Scientist: The target is a putative pre-16S rRNA nuclease from Clostridiales bacterium.

Target sequence: MSRYVGLDYGNARIGVAVSDESGQFARPHGVIRHSGWGPTARAVVQFMRDVQADAIVLGLPYTMEGELGGQAQEVLGFCEVLKGQGVSVILQDERLSSFEAEERLRARGKSIAEAKALVDQEAAAIILQTWLDENRVN

Starting binder: MNERELFRLVYKAAKRGDAEEVLRLVDDYAKSKKNPFFVYRYAYLLARRLKRDEAAEILREKMEKYAANNPRAQAYLERLNQ

Computed backbone of the complex, before any changes:
Amino acid sequence: MSRYVGLDYGNARIGVAVSDESGQFARPHGVIRHSGWGPTARAVVQFMRDVQADAIVLGLPYTMEGELGGQAQEVLGFCEVLKGQGVSVILQDERLSSFEAEERLRARGKSIAEAKALVDQEAAAIILQTWLDENRVN
Amino acid sequence: MNERELFRLVYKAAKRGDAEEVLRLVDDYAKSKKNPFFVYRYAYLLARRLKRDEAAEILREKMEKYAANNPRAQAYLERLNQ
Repeated sequence: MSRYVGLDYGNARIGVAVSDESGQFARPHGVIRHSGWGPTARAVVQFMRDVQADAIVLGLPYTMEGELGGQAQEVLGFCEVLKGQGVSVILQDERLSSFEAEERLRARGKSIAEAKALVDQEAAAIILQTWLDENRVN
Repeated sequence: MNERELFRLVYKAAKRGDAEEVLRLVDDYAKSKKNPFFVYRYAYLLARRLKRDEAAEILREKMEKYAANNPRAQAYLERLNQ
């Protein structure tokens, strides 16, 4: 059985999601404040240990043309820091996960302001769930 | 129409089960793109998450059509077909 952590990287905050023990369902968990790559990566690694997760699914924001832009370069840099601290990182192609997170939160009755408070962890859950759905083993 | 405005309209059409409108919106936007595959992929994921099988199936066929000459797109489809 495998547990995964999903991350939605941002310059101020990292959205966090966690899968169940069977690796089938992603749930939003919270946010980690971004305090520089090193300290933030250490907080993520500690969380991985706390929940006994096997790997990180980190969102990689391609452009709609399928290219890597400036935000994707930030994510790739953070990915290398995470790998340097000994964790397995899976990069998940994502786009508009924050938009979809906002729409889901509004559909659940959240105001625009309430949705903004929850969007980072909801986006992380979308990223993680997408990877879980695409990588199920029969 | 920008990307965010497009996908707001696509989300609403998919949520109400209007597969014809989903396809119309996505096709119109994709015409101007060098790599239409990724436009169809995101719309496909939305339709799948909203449990709109008709829209998802049509969008998947579009993804397959536009995957040629793109190794990332081909790798994605291989995983999806497993």

Colleague: All structures and binding outcomes here are computed predictions, not laboratory measurements.

Scientist: Take R8E+K33E+V39T. Binder Arg8 contacts target Phe99 and pairs with Glu103, Lys33 pairs with target Glu65, and Val39 rests on target Met64. What happens?

Colleague: Predicted binding is far weaker, with no reliable placement on the target. Both charge reversals face glutamates, so repulsion is plausible, though threonine's polarity may also matter.

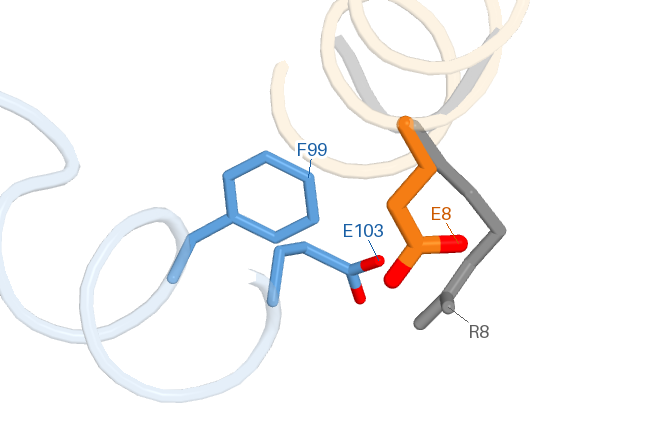
R8E overlaid on the earlier pose near Phe99 and Glu103, with the old side chain gray, the new one orange and target residues blue. Only one of the repeated predictions is pictured each time, with dashes for its possible hydrogen bonds; the text counts only contacts that most of the models share.

Scientist: What about F7M+R49A+R72A+Y76F? Binder Phe7 lies against target Met64, Leu96 and Phe99. Our Arg49 and Arg72 form salt bridges to target Glu100 and Asp93, and our Tyr76 hydrogen-bonds to Glu134.

Colleague: Predicted affinity is much lower, and no dependable complex emerges. Removing two charges, a hydroxyl and an aromatic ring together probably costs too many anchors.

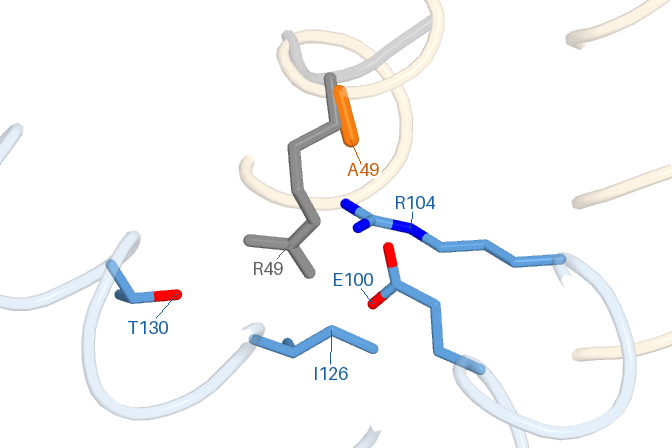
R49A overlaid on the earlier pose near target Glu100, Arg104, Ile126 and Thr130.

Scientist: And R8Y+Y42D+Y76K? Binder Tyr42 covers target Arg95 and Leu96, while Arg8 and Tyr76 engage target Glu103 and Glu134.

Colleague: It scores far below the starting design, with an uncertain pose. Aspartate may sit poorly between hydrophobic Leu96 and nearby acids, but its effect isn't isolated.

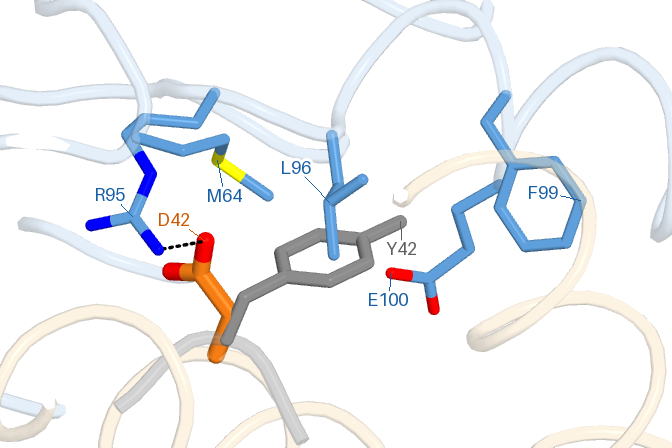
Y42D with target Met64, Arg95, Leu96, Phe99 and Glu100.

Scientist: How does A43Y fare? Ala43, in the binder's third helix, makes no consistent target contact.

Colleague: Predicted binding is stronger, so this becomes the working design. Tyr43 reaches target Leu96, probably covering hydrophobic surface that alanine cannot. Binder Phe7 also trades target Met64 for Glu100 and Glu103.

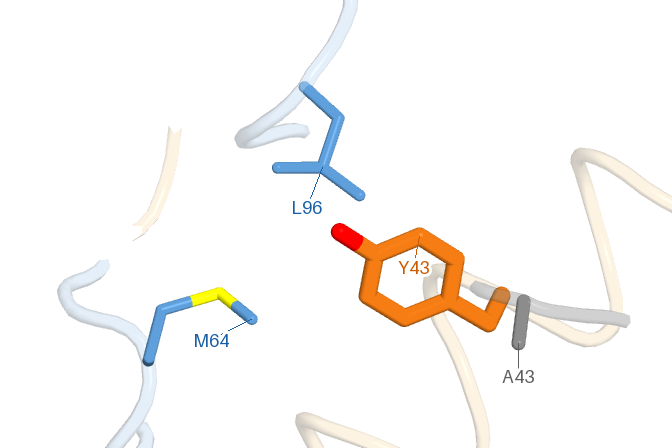
A43Y with target Met64 and Leu96.

Scientist: Then K12A+F38W+R79K? Binder Lys12 has no lasting contact, Phe38 lies on target Glu65 and Gly66, and Arg79 grazes target Glu134 and Asn135.

Colleague: Predicted affinity is essentially unchanged, so the working design stays. Trp38 touches the same loop residues, apparently gaining little from its size. Lys79 hydrogen-bonds to target Asn135 without evident benefit.

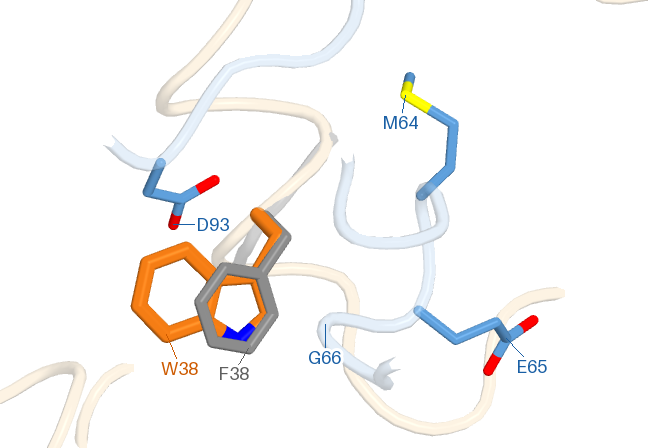
F38W with target Met64, Glu65, Gly66 and Asp93.

Scientist: What of Y42N+I58L? Binder Tyr42 now touches target Met64 and Asp93 through Leu96, hydrogen-bonding to Asp93. Binder Ile58 lies outside the interface.

Colleague: This mutant is predicted to bind better, and both mutations carry forward. Asn42 retains only target Met64 and Leu96, and Leu58 adds no contact. Perhaps a smaller, neutral residue fits better beside Tyr43, but the contacts don't explain the gain.

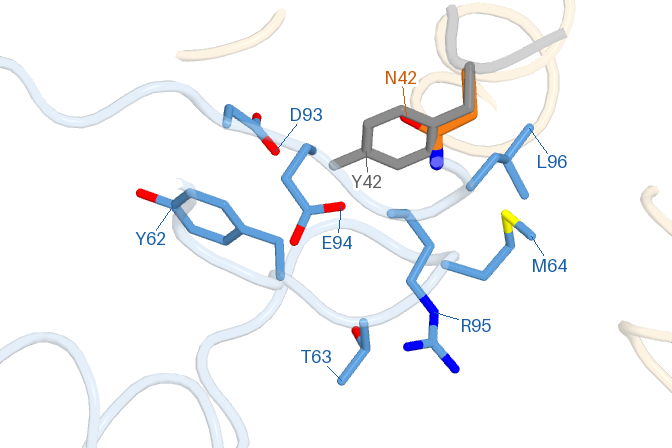
Y42N with target Met64, Asp93, Arg95 and Leu96.

Scientist: Consider R8Q+K34E+Y43R+R49E. Binder Arg8 and Arg49 pair with target Glu103 and Glu100, Lys34 brushes target Glu65, and Tyr43 covers target Leu96.

Colleague: Predicted binding is much weaker, without a trustworthy pose. The mutations point acids toward acids and put a charge against leucine, any of which could hurt.

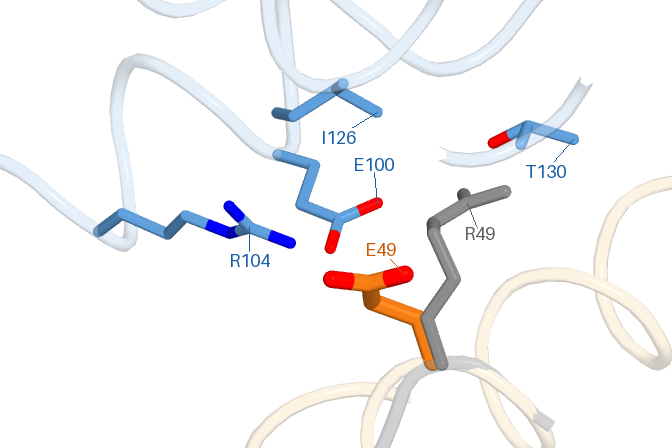
R49E overlaid on the earlier pose near target Glu100, Arg104, Ile126 and Thr130.

Scientist: How about E3Q+K34L+R41K+L46F? Binder Glu3 and Arg41 form salt bridges to target Arg95 and Asp93. Our Lys34 skims target Glu65, and our Leu46 contacts Glu100.

Colleague: It scores well below the working design, and the binder docks differently. Gln3 now meets target Leu96 and Glu134, Leu34 meets Val137, Lys41 pairs with Glu100, and Phe46 lies on Met64 and Phe99. The original salt bridges may have helped set the orientation.

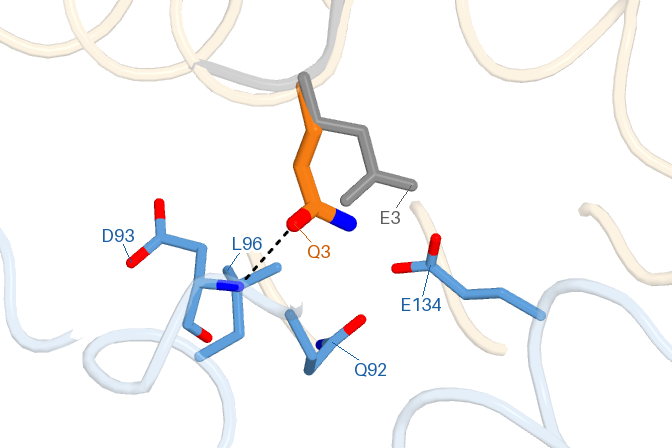
E3Q with target Gln92, Asp93, Leu96 and Glu134, the old binder overlaid on the new pose.

Scientist: What does E54K do? Glu54, in the binder's fourth helix, is clear of the target.

Colleague: Predicted affinity stays about level, and the mutation is dropped. Lys54 makes no contact either, so its charge is probably too remote to matter.

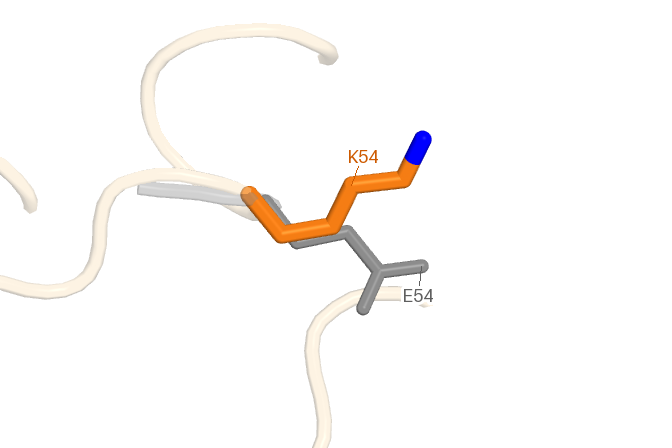
E54K, with no target residue close enough to draw.

Scientist: And D53L next door? Binder Asp53 also lacks a target partner.

Colleague: Predicted binding is similar, and the working design stands. Leu53 remains outside the interface. Binder Tyr76 regains packing against target Glu134, to no apparent advantage.

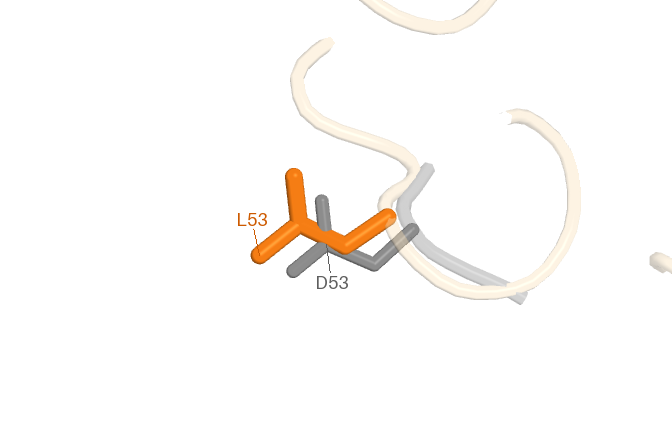
D53L, with no target residue close enough to draw.

Scientist: What about E3Y? Glu3, in the binder's first helix, touches target Met64 and Phe99 and pairs with Arg95.

Colleague: The mutant is predicted to bind far worse, and its placement is unreliable. This single mutation suggests that position 3 needs the negative charge facing Arg95, cannot accommodate a ring, or both.

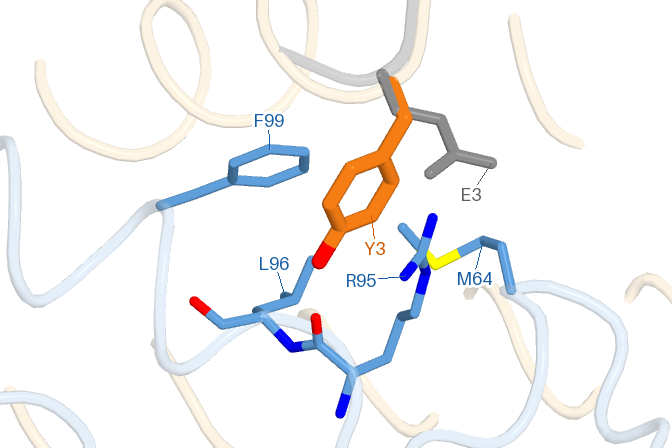
E3Y overlaid on the earlier pose near target Met64, Arg95, Leu96 and Phe99.

Scientist: Take R4Y+Y43F+R49E. Binder Arg4 contacts target Phe99 and pairs with Glu102, Tyr43 sits on target Leu96, and Arg49 bonds to target Glu100 and Thr130.

Colleague: Predicted affinity is far lower, with no convincing complex. Losing two salt bridges seems a likelier cause than losing a hydroxyl. Every mutant replacing Arg49 so far fares badly, though each carries other mutations.

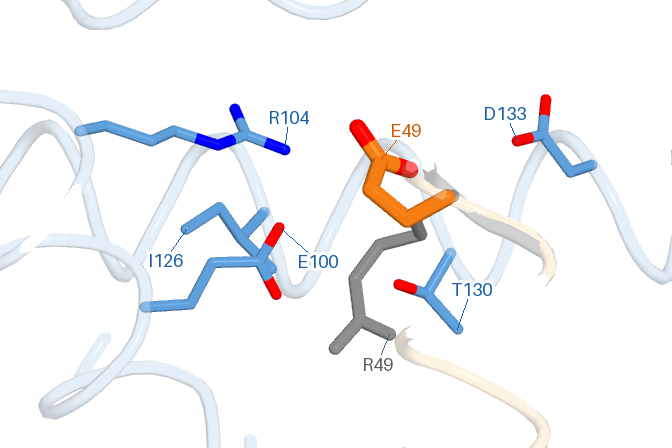
R49E overlaid on the earlier pose near target Glu100, Arg104, Thr130 and Asp133.

Scientist: Then R8F+V26L+R52N+R79K? Binder Arg8 pairs with target Glu103 but sits near positively charged Arg106. Our Val26, Arg52 and Arg79 have no persistent contacts.

Colleague: It scores above the working design and replaces it. Phe8 rests against target Glu103, Lys79 grazes Asn135, and the other two make no contact. Binder Arg41 regains a hydrogen bond to the target's Asp93 backbone, and Arg49 pairs with Glu94. Relieving repulsion from Arg106 may help, but other Arg8 replacements appear in poorly scoring mutants, so the credit is uncertain.

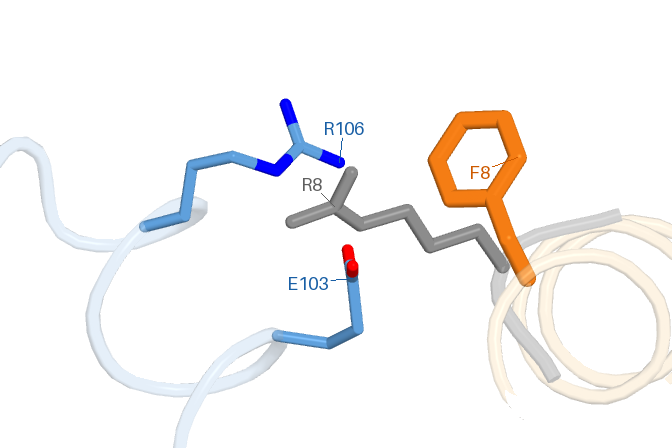
R8F with target Glu103 and Arg106.

Scientist: What of L45A+R72H? Binder Leu45 lies on target Thr130. Our Arg72 contacts target Tyr62, hydrogen-bonds to the Gly66 backbone and pairs with Asp93.

Colleague: Predicted binding is substantially weaker. Ala45 hardly reaches Thr130, and His72 makes only a hydrogen bond to Asp93. Binder Asn42 and Tyr43 also lose target Met64. Histidine probably lacks the reach and charge to replace arginine, though alanine may share the blame.

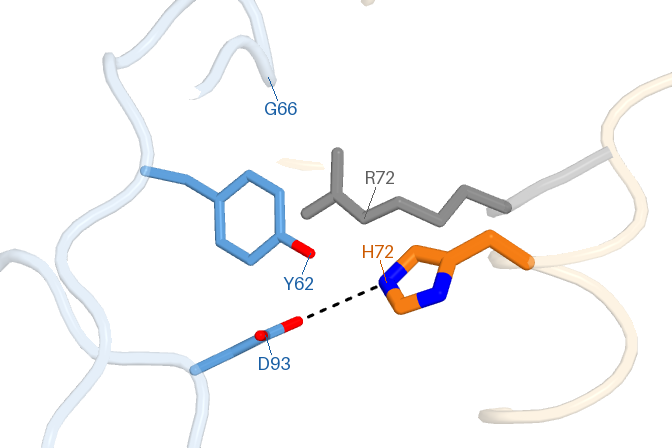
R72H with target Tyr62, Gly66 and Asp93.

Scientist: And K33M+L45P+E78A? Lys33, in a binder loop, leans on target Glu65. Our Leu45 contacts target Thr130, while our Glu78 has no partner.

Colleague: Predicted affinity is higher, and all three join the working design. Met33 touches target Met64 as well as Glu65, Pro45 keeps Thr130 despite proline's tendency to disrupt helices, and Ala78 adds no contact. Extra hydrophobic packing may outweigh the salt bridges lost from binder Arg41 to Asp93 and Arg49 to Glu94, but no mutation is isolated.

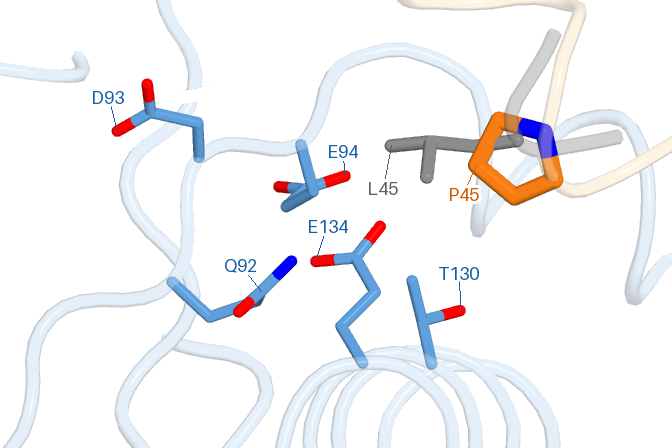
L45P with target Asp93, Glu94, Thr130 and Glu134.

Scientist: How does M33L+N42Y+Y43V+E61A compare? Binder Met33, Asn42 and Tyr43 all touch target Met64, the latter two also Leu96. Binder Glu61 is outside the interface.

Colleague: It is predicted to bind worse and isn't kept. Leu33 retains only target Glu65, Tyr42 lies along target Asp93 through Leu96, and Val43 scarcely reaches Leu96. All three lose Met64, which may explain the decline, although binder Phe7 picks it up.

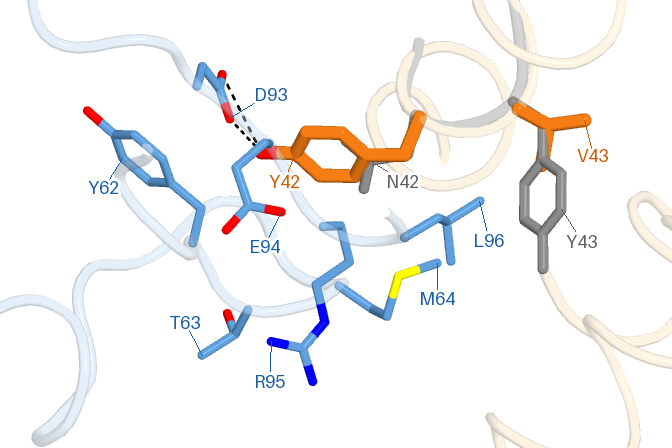
N42Y+Y43V with target Met64, Asp93, Arg95 and Leu96.

Scientist: What about M33Y? Binder Met33 spans target Met64 and Glu65.

Colleague: Predicted binding is far weaker. Tyr33 only brushes Glu65. Binder Val39 also loses target Met64, though Phe38 gains it, and Glu3 loses its salt bridge to Arg95. A rigid ring probably fits here less well than flexible methionine.

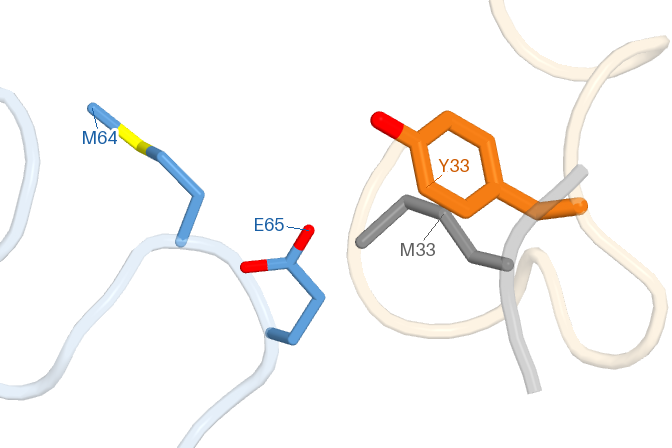
M33Y with target Met64 and Glu65.

Scientist: Which design is best overall?

Colleague: The one carrying R8F+V26L+K33M+Y42N+A43Y+L45P+R52N+I58L+E78A+R79K. Its predicted binding is far stronger than the starting design's, and its interface is modelled with confidence.

Final binder: MNERELFFLVYKAAKRGDAEEVLRLLDDYAKSMKNPFFVYRNYYPLARRLKNDEAAELLREKMEKYAANNPRAQAYLAKLNQ

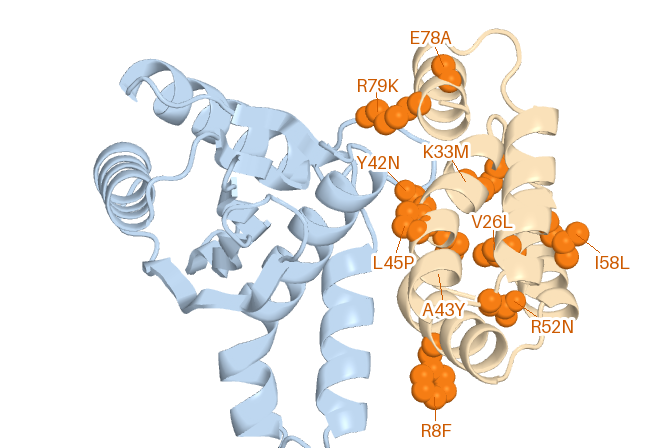
The final complex, with the target pale blue, the binder pale orange and side chains differing from the start as orange spheres.

Scientist: So what does this target want from a binder?

Colleague: The predictions favor hydrophobic cover for its Met64, Leu96 and Phe99. The binder supplies aromatic rings at Phe7 and Tyr43, flexible methionine at 33 and valine at 39, with small, neutral Asn42 alongside. The clearest single gain comes from Tyr43.

Around that patch, they favor matched charges: binder Glu3 against target Arg95, Arg4 against Glu102, Arg49 against Glu100 and Arg72 against Asp93. Binder Arg41 and Tyr76 add hydrogen bonds to the target's Asp93 backbone and Glu134.

They disfavor tyrosine at binder positions 3 and 33. On evidence from combined mutations, they also argue against shortening Arg49 or Arg72 and placing acids opposite the target's glutamates. The mutations at binder positions 53 and 54, away from the interface, make little predicted difference.